The starting design is an antibody Fv that lies across strands and loops of its target, RNA 3'-terminal phosphate cyclase from Actinomycetes.

Target: MRTMEDRPRLGYAPVADDRADPGEVVWAWVPYEEDASRGKDRPVLVIGREGPRLLALPLTGQDHDRDAAQEAGAGRLWTDIGSGAWDERRRPSEARVNRLLRLDREAVRRTGAQLDEAVFERVVAEVRGHYPEL

Starting design: VH: EVQLVQSGAEVKKPGASVKVSCKASGYTLTNFPLHWVRQAPGQGLEWIGGIYFLAGLIVYRRKFQGRVTMTADTSTSTVYMELSSLRSEDTAVYYCARTGNGHILKVWGQGTLVTVSS VL: DVQVTQSPSSLSASVGDRVTITCRSSQSLDDDFFGDKLSWYLHKPGKAPQLLIYEASYRASGVPDRFSGSGSGTDFTLTISSLQPEDFATYYCMQDKEPPYTFGQGTKVEIK

The two are predicted to dock like this:
């Protein structure tokens, strides 16, 4: 039986507590899209919750502004999120807005870094365009 | 400071097993993946496998699959690598190494010499 | 599996020389997250390996400016601009794009 707590909820909610909150960038094991038996440790943006799980987007430090049409042809849609402490090089980063991840809330490594609320809300708006039930 | 301290040298006979420990300090063991690498005499470096604690996942190089087991004791912040059915070519220095954010072999243990001889 | 091959296998050089070591990968190491996933290590007998360069061109913390990395895709280079006495060692490239992670065979840099 599904409850109100099990529904997907997106929204900016960084709080000073011991768990990852929406708006934070954390590190997690992310399965490869093409082969879920493999993956890598990479940064993800937490955008919401669904019951006991975090909803998140994988990040890249690659700039896809110049090759966006090529990426979109491959089914990958990116949006700029700026730079932050999630990355030692502080490289400008992008979020994959059409790949929603569901992560165990205990299976992430926090960085203390978070997005500005305005950037977060723009990212969520783009995600809702691909996931209308959110 | 982040440190990895390994157990001491071992001498084993062919067919036996060895269990090498790697004790972590300066960070929470389970926050970062940890890997094992070896170097046999006169040879290069060879990755053995790694444990990805947060994912609940252990990956072994195929040639070691079935002979190597990696485990951890979080209460003592210690990772173990056990290699079974030892052969003379398993004589090597064994290293544990922790990832950083985006680099897999950032912090290294001091190494453990394992000698396999008749 | 991804293979990486170093050249040369060994070289002799004097203090102050410029040294260049190449590493070639059987597949592109460009990553969808971190750029090129190639790293360089220094290894001396009796010591743990030391990370010098990650993501092809970025020096690890505490590594002197004389070490630099370059290259992309499948072809990579480690350069030591002015060799110092402590730089006589074996150097390894390693791909860390995907398991199994693989090292080059090593390049021994010896005193001339």
């Amino acid at each position: 039986m599904r409850t109100m707590e099990d529904r997907p909820r997106l929204g900016y909610a960084p709080v000073a507590d011991d768990r990852a909150d929406p708006g934070e960038v954390v590190w997690a094991w992310v399965p490869y899209e093409e082969d879920a038996s493999r993956g890598k440790d990479r940064p993800v943006l937490v955008i919401g919750r669904e019951g006991p799980r975090l909803l998140a987007l994988p990040l890249t430090g690659q700039d896809h502004d110049r090759d966006a049409a090529q990426e979109a042809g491959a089914g990958r849609l990116w949006t700029d999120i700026g730079s932050g402490a999630w990355d030692e090089r502080r490289r400008p980063s992008e979020a994959r807005v059409n790949r929603l991840l569901r992560l165990d809330r205990e299976a992430v490594r926090r960085t203390g870094a978070q997005l500005d609320e305005a950037v977060f809300e723009r990212v969520v708006a783009e995600v809702r365009g691909h996931y209308p039930e959110l | 400071e982040v440190q990895l301290v390994q157990s001491g040298a071992e001498v084993k006979k062919p067919g036996a097993s060895v269990k090498v420990s790697c004790k972590a300090s300066g960070y929470t063991l389970t926050n970062f993946p940890l890997h094992w690498v070896r170097q046999a005499p006169g040879q290069g470096l060879e990755w053995i496998g790694g444990i990805y604690f947060l994912a609940g996942l252990i990956v072994y190089r195929r040639k070691f699959q079935g002979r190597v087991t990696m485990t951890a004791d979080t209460s003592t912040s210690t990772v173990y690598m056990e290699l079974s059915s030892l052969r003379s070519e398993d004589t090597a220095v064994y290293y544990c190494a922790r990832t950083g954010n985006g680099h897999i072999l950032k912090v290294w243990g001091q190494g453990t010499l394992v000698t396999v001889s008749s | 599996d991804v293979q990486v091959t170093q050249s040369p296998s060994s070289l002799s050089a004097s203090v102050g020389d410029r040294v260049t070591i190449t590493c070639r990968s059987s597949q592109s190491l460009d990553d969808d997250f971190f750029g090129d996933k190639l790293s360089w290590y220094l290894h001396k007998p009796g010591k743990a390996p030391q990370l010098l360069i990650y993501e092809a061109s970025y020096r690890a913390s505490g590594v002197p400016d004389r070490f630099s990395g370059s290259g992309s895709g499948t072809d990579f280079t480690l350069t030591i601009s002015s060799l110092q006495p402590e730089d006589f060692a074996t150097y390894y490239c390693m791909q860390d794009k995907e398991p199994p992670y693989t090292f080059g065979q090593g390049t021994k840099v010896e005193i001339k």

All structures here are modeled, and every effect on binding is a prediction, not a measurement. Binder residues carry H: (heavy) or L: (light), target residues have no prefix, and numbering is sequential along each chain.

The heavy chain covers Trp29 with H:Tyr52, H:Ala55 and H:Leu57, and holds Arg109 with H:Asn31, H:Phe32 and H:Asn101. The light chain sets L:Phe33 against Pro43, Leu59 and Thr60, while its acidic residues pair with Arg38, Lys40, Arg42, Arg89 and Arg91.

Step 1 introduces H:Asn101Asp + H:Gly102Ser, and predicted binding is impaired. H:Asp101 stays against Trp27 and turns a hydrogen bond with Arg109 into a salt bridge, while H:Ser102 loses a marginal Trp27 contact. The new carboxylate lies near Glu88, which loses its salt bridge to H:Lys106, so repulsion may offset the new pairing. The starting design remains the current lead.

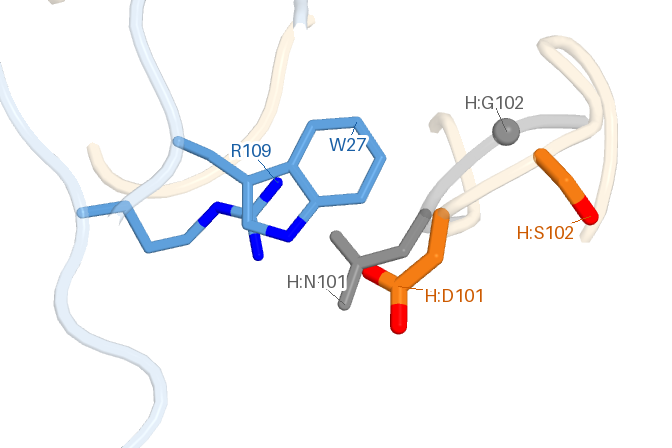
H:Asn101Asp + H:Gly102Ser near Trp27 and Arg109, with old side chains gray, new ones orange and target residues blue. Here and below, any dashes link polar atoms that lie close in one sampled model; the description keeps to bonds found in a majority of the models.

For step 2, H:Phe32Tyr + H:Asn101Pro + H:Lys106Asp, predicted binding moves sharply downward. The original residues engage Arg109, Trp27 and Glu88, but the variant cannot be placed reliably. Proline may distort CDR-H3, and aspartate may repel Glu88.

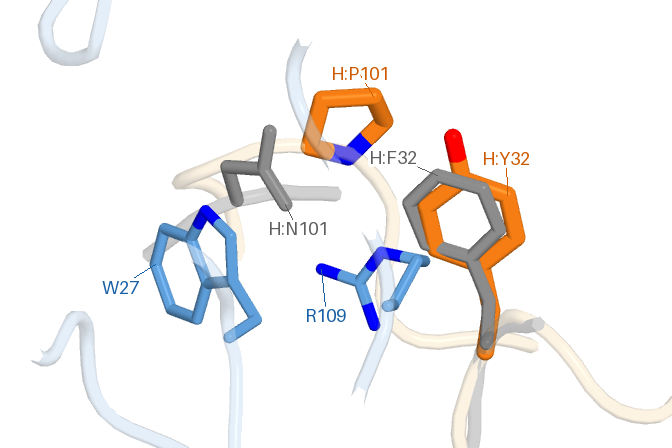
H:Asn101Pro + H:Phe32Tyr with target Trp27 and Arg109.

Step 3 sets H:Leu57Lys + H:His103Gly against the current lead, and modeled binding is about equivalent. Lysine rests on Trp29 as leucine does, plausibly through its long aliphatic stem. Glycine gives up a hydrogen bond to Glu88. Neither mutation is kept at this step.

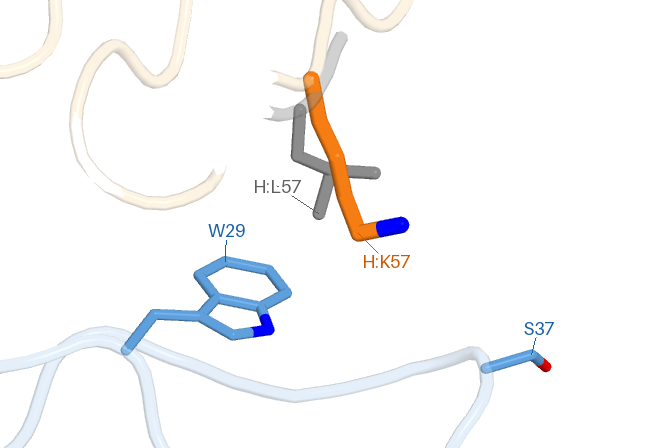
H:Leu57Lys with target Trp29 and Ser37.

Step 4 changes the binder by H:Leu57Lys + H:Gly102Ser + L:Glu98Asp, and computed binding is enhanced. The shorter L:Asp98 trades a salt bridge with Arg38 for one with Lys40 and a hydrogen bond to Tyr32. The mutated heavy-chain positions keep their contacts, and H:His103 now reaches Lys40 and Asp41. These gains appear to outweigh salt bridges lost by H:Lys106 and L:Asp32. All three mutations enter the current lead.

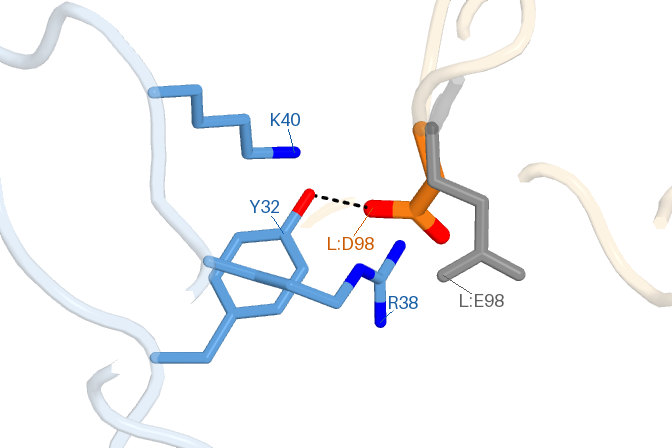
L:Glu98Asp with target Tyr32, Arg38 and Lys40.

With L:Phe34Glu + L:Tyr54His + L:Tyr58Asp in step 5, expected binding falls steeply. L:Glu34 loses the ring contact with Trp27, and L:His54 loses the hydrogen bond to Glu88. L:Asp58 replaces a hydrogen bond to Arg89 with a salt bridge, apparently too little compensation.

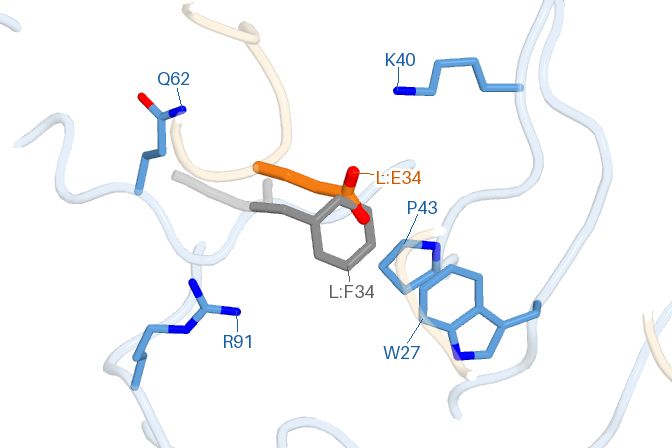
L:Phe34Glu with target Trp27, Pro43 and Gln62.

In step 6, L:Asp31Gly + L:Tyr58Trp is predicted to bind more weakly than the current lead. Glycine keeps the backbone hydrogen bond to Gln62 but forfeits salt bridges with Lys40 and Arg42, which pass to L:Asp32. Tryptophan still lies against Arg89 but lacks the tyrosine's hydrogen bond. Either loss could contribute.

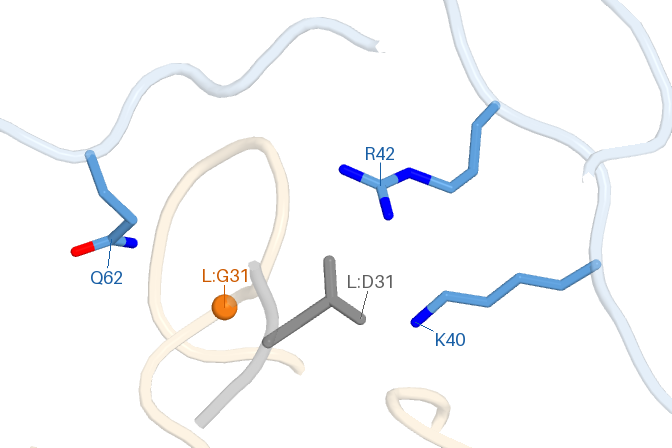
L:Asp31Gly with target Lys40, Arg42 and Gln62.

Step 7 applies H:Asn101Glu + L:Asp32Ala + L:Glu55Trp, and a large predicted impairment follows. No dependable pose emerges. In the current lead, H:Asn101 meets Trp27 and Arg109, the L:Asp32 backbone bonds to Thr60, and L:Glu55 pairs with Arg89 and Arg91. Removing light-chain acids from this basic surface is one plausible cost.

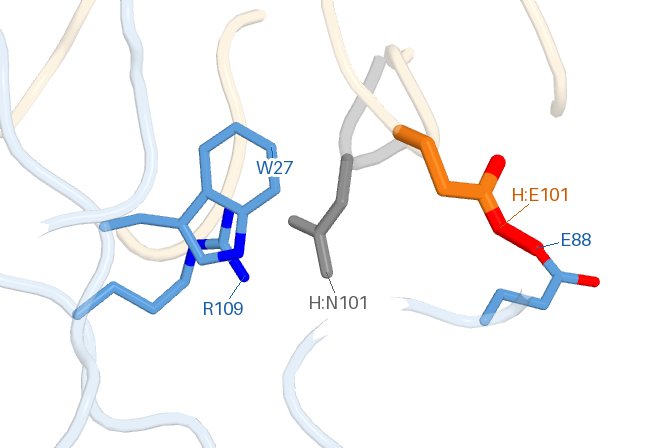
H:Asn101Glu with target Trp27, Glu88 and Arg109.

For step 8, L:Phe33Tyr + L:Glu55Ala + L:Tyr58Asn, modeled binding drops a long way. The variant's placement is uncertain. Alanine cannot keep the salt bridges to Arg89 and Arg91, asparagine removes the ring beside Arg89, and the added hydroxyl may crowd the L:Phe33 site around Pro43 and Thr60.

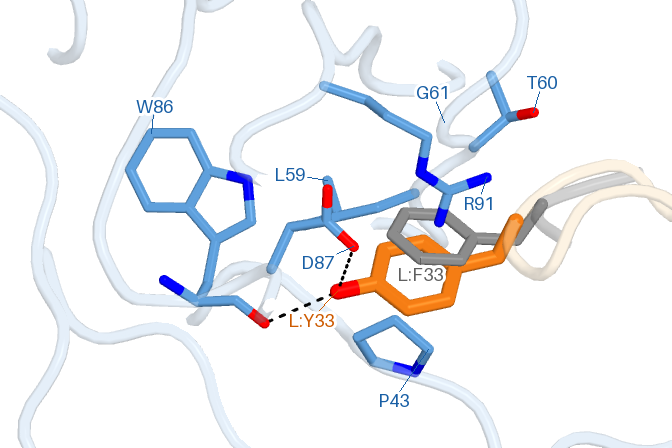
L:Phe33Tyr with target Pro43, Leu59, Thr60 and Trp86.

Step 9 compares H:Tyr52Phe + L:Asp32Arg + L:Tyr54Lys with the current lead, and computed binding is far weaker. The replaced residues contact Trp29, Thr60 and Glu88, respectively, and no trustworthy model shows what succeeds them. Added positive charge probably suits this arginine-rich surface poorly.

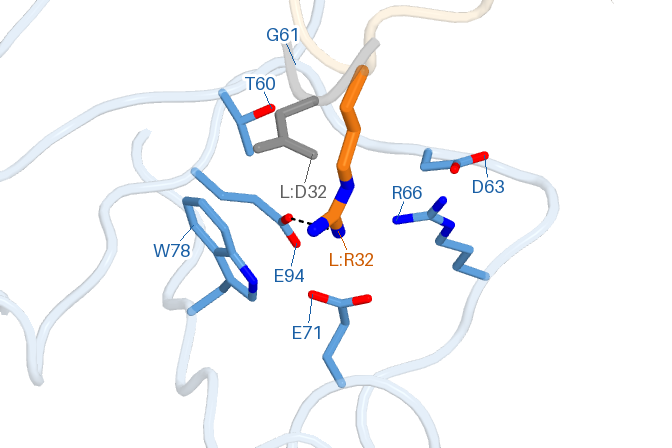
L:Asp32Arg with target Thr60, Gly61, Arg66 and Trp78.

Step 10 brings in H:Asn31Asp + H:Tyr52Asn + L:Phe33Leu, and predicted binding improves. H:Asp31 keeps its backbone hydrogen bond to Arg109 and now also rests against that residue. H:Asn52 exchanges the Trp29 contact for a hydrogen bond to Asp41. L:Leu33 covers a smaller patch than phenylalanine, comprising Arg42, Pro43 and Thr60. Their contributions cannot be separated, and all three are carried forward.

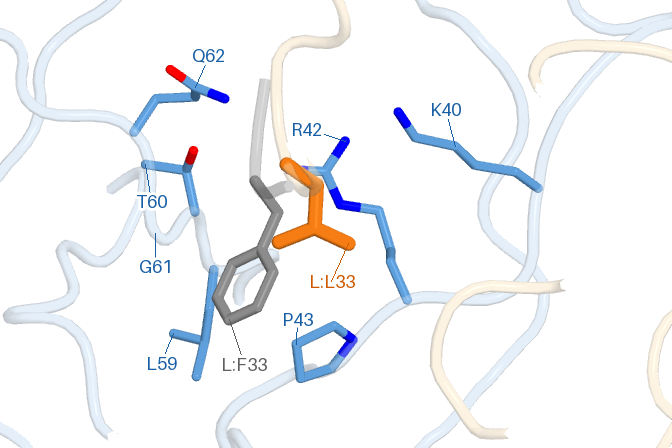
L:Phe33Leu with target Arg42, Pro43 and Thr60.

With H:Asp31Glu + H:Ala55Val + L:Tyr54Ala in step 11, expected binding heads sharply downward. H:Glu31 retains only the backbone bond to Arg109, and L:Ala54 loses the tyrosine's contact, by now with Arg89. H:Val55 stays on Trp29, but its bulk may shift neighboring H:Leu54, which leaves Ala28 and Asp41.

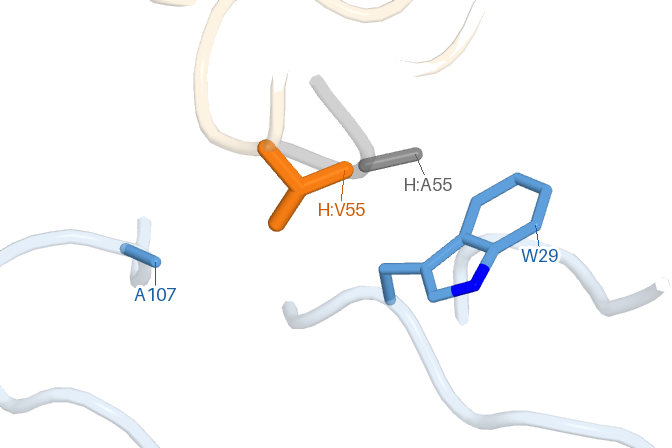
H:Ala55Val with target Trp29 and Ala107.

In step 12, L:Lys37Asp + L:Lys97Arg is modeled to bind more strongly than the current lead. Neither lysine has a stable target contact. L:Asp37 now pairs with Lys40, as L:Asp31 and L:Asp32 release it. L:Arg97 lies against Tyr32, hydrogen-bonds to it through the backbone and forms a salt bridge with Glu34. These contacts seem to outweigh its proximity to Arg38 and Arg42, and both mutations are kept.

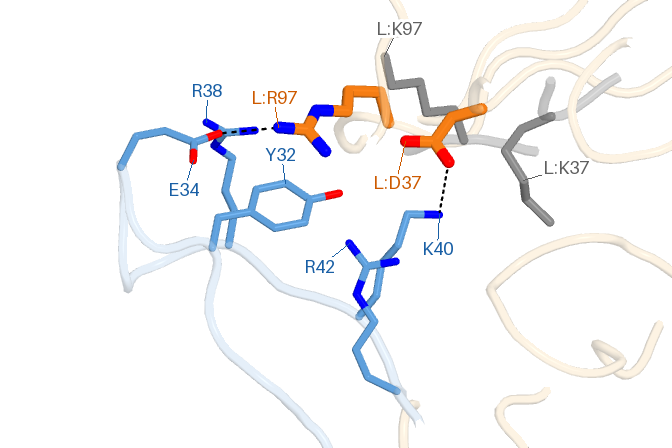
L:Lys97Arg + L:Lys37Asp with target Tyr32, Glu34 and Lys40.

Step 13 makes H:Phe32Tyr + H:Asn101Asp + L:Asp30Tyr, with essentially no net effect on predicted binding. Arg109 gains a hydrogen bond from H:Tyr32, and its bond with H:Asn101 becomes a salt bridge. L:Tyr30, at a previously idle position, only grazes Gln62 and His64. L:Phe34 loses contact with Thr60 and Gly61, perhaps cancelling the gains. The current lead stands.

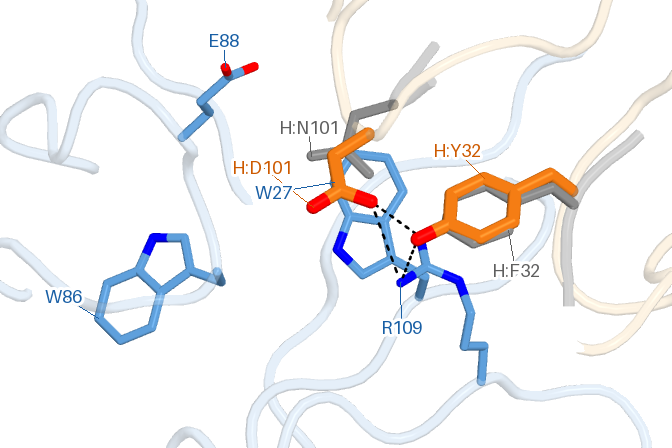
H:Asn101Asp + H:Phe32Tyr with target Trp27, Glu88 and Arg109.

For step 14, H:Asp31Glu + L:Phe34Leu + L:Tyr54Leu, computed binding declines greatly. L:Leu34 keeps the backbone bond to Gln62 but loses the ring's contacts with Pro43, Thr60, Gly61 and Arg91. H:Glu31 again loses side-on contact with Arg109, and L:Leu54 fails to hold Arg89. Leucine may be a poor substitute for either ring.

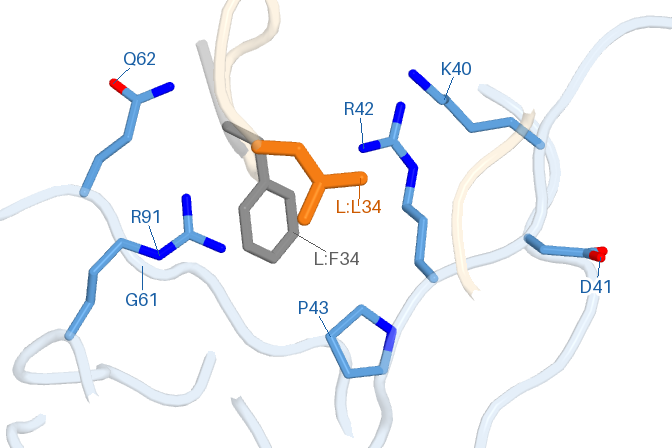
L:Phe34Leu with target Pro43, Gly61, Gln62 and Arg91.

Step 15 sets H:Asn52Ile + L:Arg97Val against the current lead, and predicted binding is much weaker. Isoleucine regains Trp29 at the expense of the Asp41 hydrogen bond. Valine only brushes Tyr32 and cannot pair with Glu34. Lost polar contacts are the likely cause.

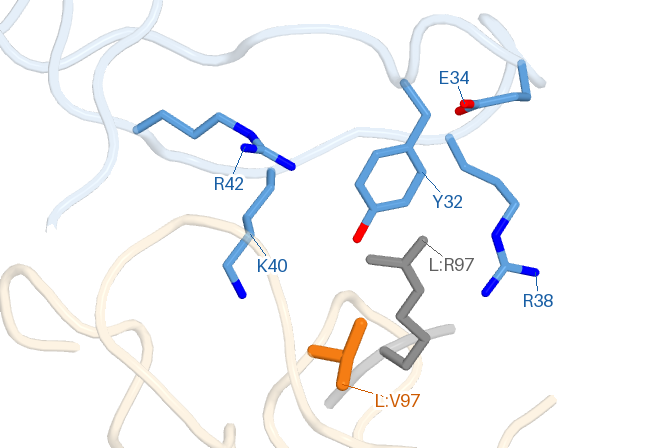
L:Arg97Val with target Tyr32, Glu34 and Arg38.

The best design is the one from step 12, predicted to bind far better than the start. It carries H:Asn31Asp + H:Tyr52Asn + H:Leu57Lys + H:Gly102Ser + L:Phe33Leu + L:Lys37Asp + L:Lys97Arg + L:Glu98Asp, and its interface is modeled with confidence.

Final design: VH: EVQLVQSGAEVKKPGASVKVSCKASGYTLTDFPLHWVRQAPGQGLEWIGGINFLAGKIVYRRKFQGRVTMTADTSTSTVYMELSSLRSEDTAVYYCARTGNSHILKVWGQGTLVTVSS VL: DVQVTQSPSSLSASVGDRVTITCRSSQSLDDDLFGDDLSWYLHKPGKAPQLLIYEASYRASGVPDRFSGSGSGTDFTLTISSLQPEDFATYYCMQDRDPPYTFGQGTKVEIK

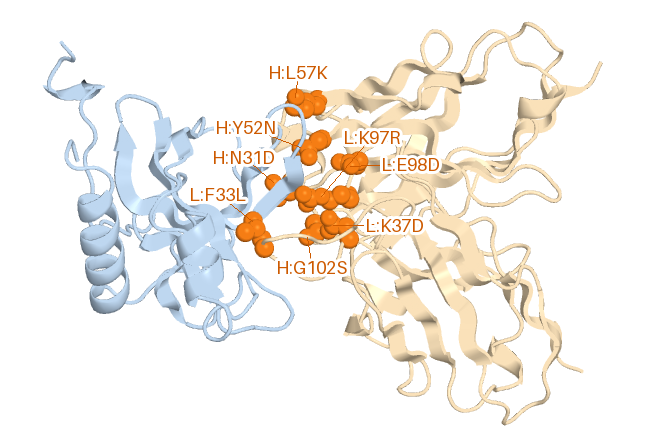
The final complex, with the target pale blue, the binder pale orange and side chains that differ from the start as orange spheres.

Because every step combines mutations, preferences at single positions are inferences. The predictions favor light-chain acids facing the target's basic residues: L:Asp31 at Arg42, L:Asp37 and L:Asp96 at Lys40, L:Glu55 at Arg91 and L:Asp98 at Arg38. Positive charge fits where it finds a partner, as L:Arg97 does at Glu34 and H:Lys106 at Glu88. Aromatic rings are favored at L:Phe34, beside Pro43 and Arg91, and at L:Tyr54 and L:Tyr58, beside Arg89, whereas the smaller L:Leu33 suffices near Thr60.

On the heavy chain, the predictions favor short polar side chains, with H:Asp31 and H:Asn101 at Arg109 and H:Asn52 at Asp41. Nonpolar contact comes from H:Phe32 at Arg109, H:Leu54 at Ala107 and Val108, and H:Ala55 and H:Lys57 at Trp29. The combinations to avoid are those that replace L:Phe34, L:Tyr54 or L:Tyr58, strip paired light-chain acids, lengthen H:Asp31, put proline or glutamate in place of H:Asn101, or trade the polar partners of Asp41 and Glu34 for hydrophobic side chains.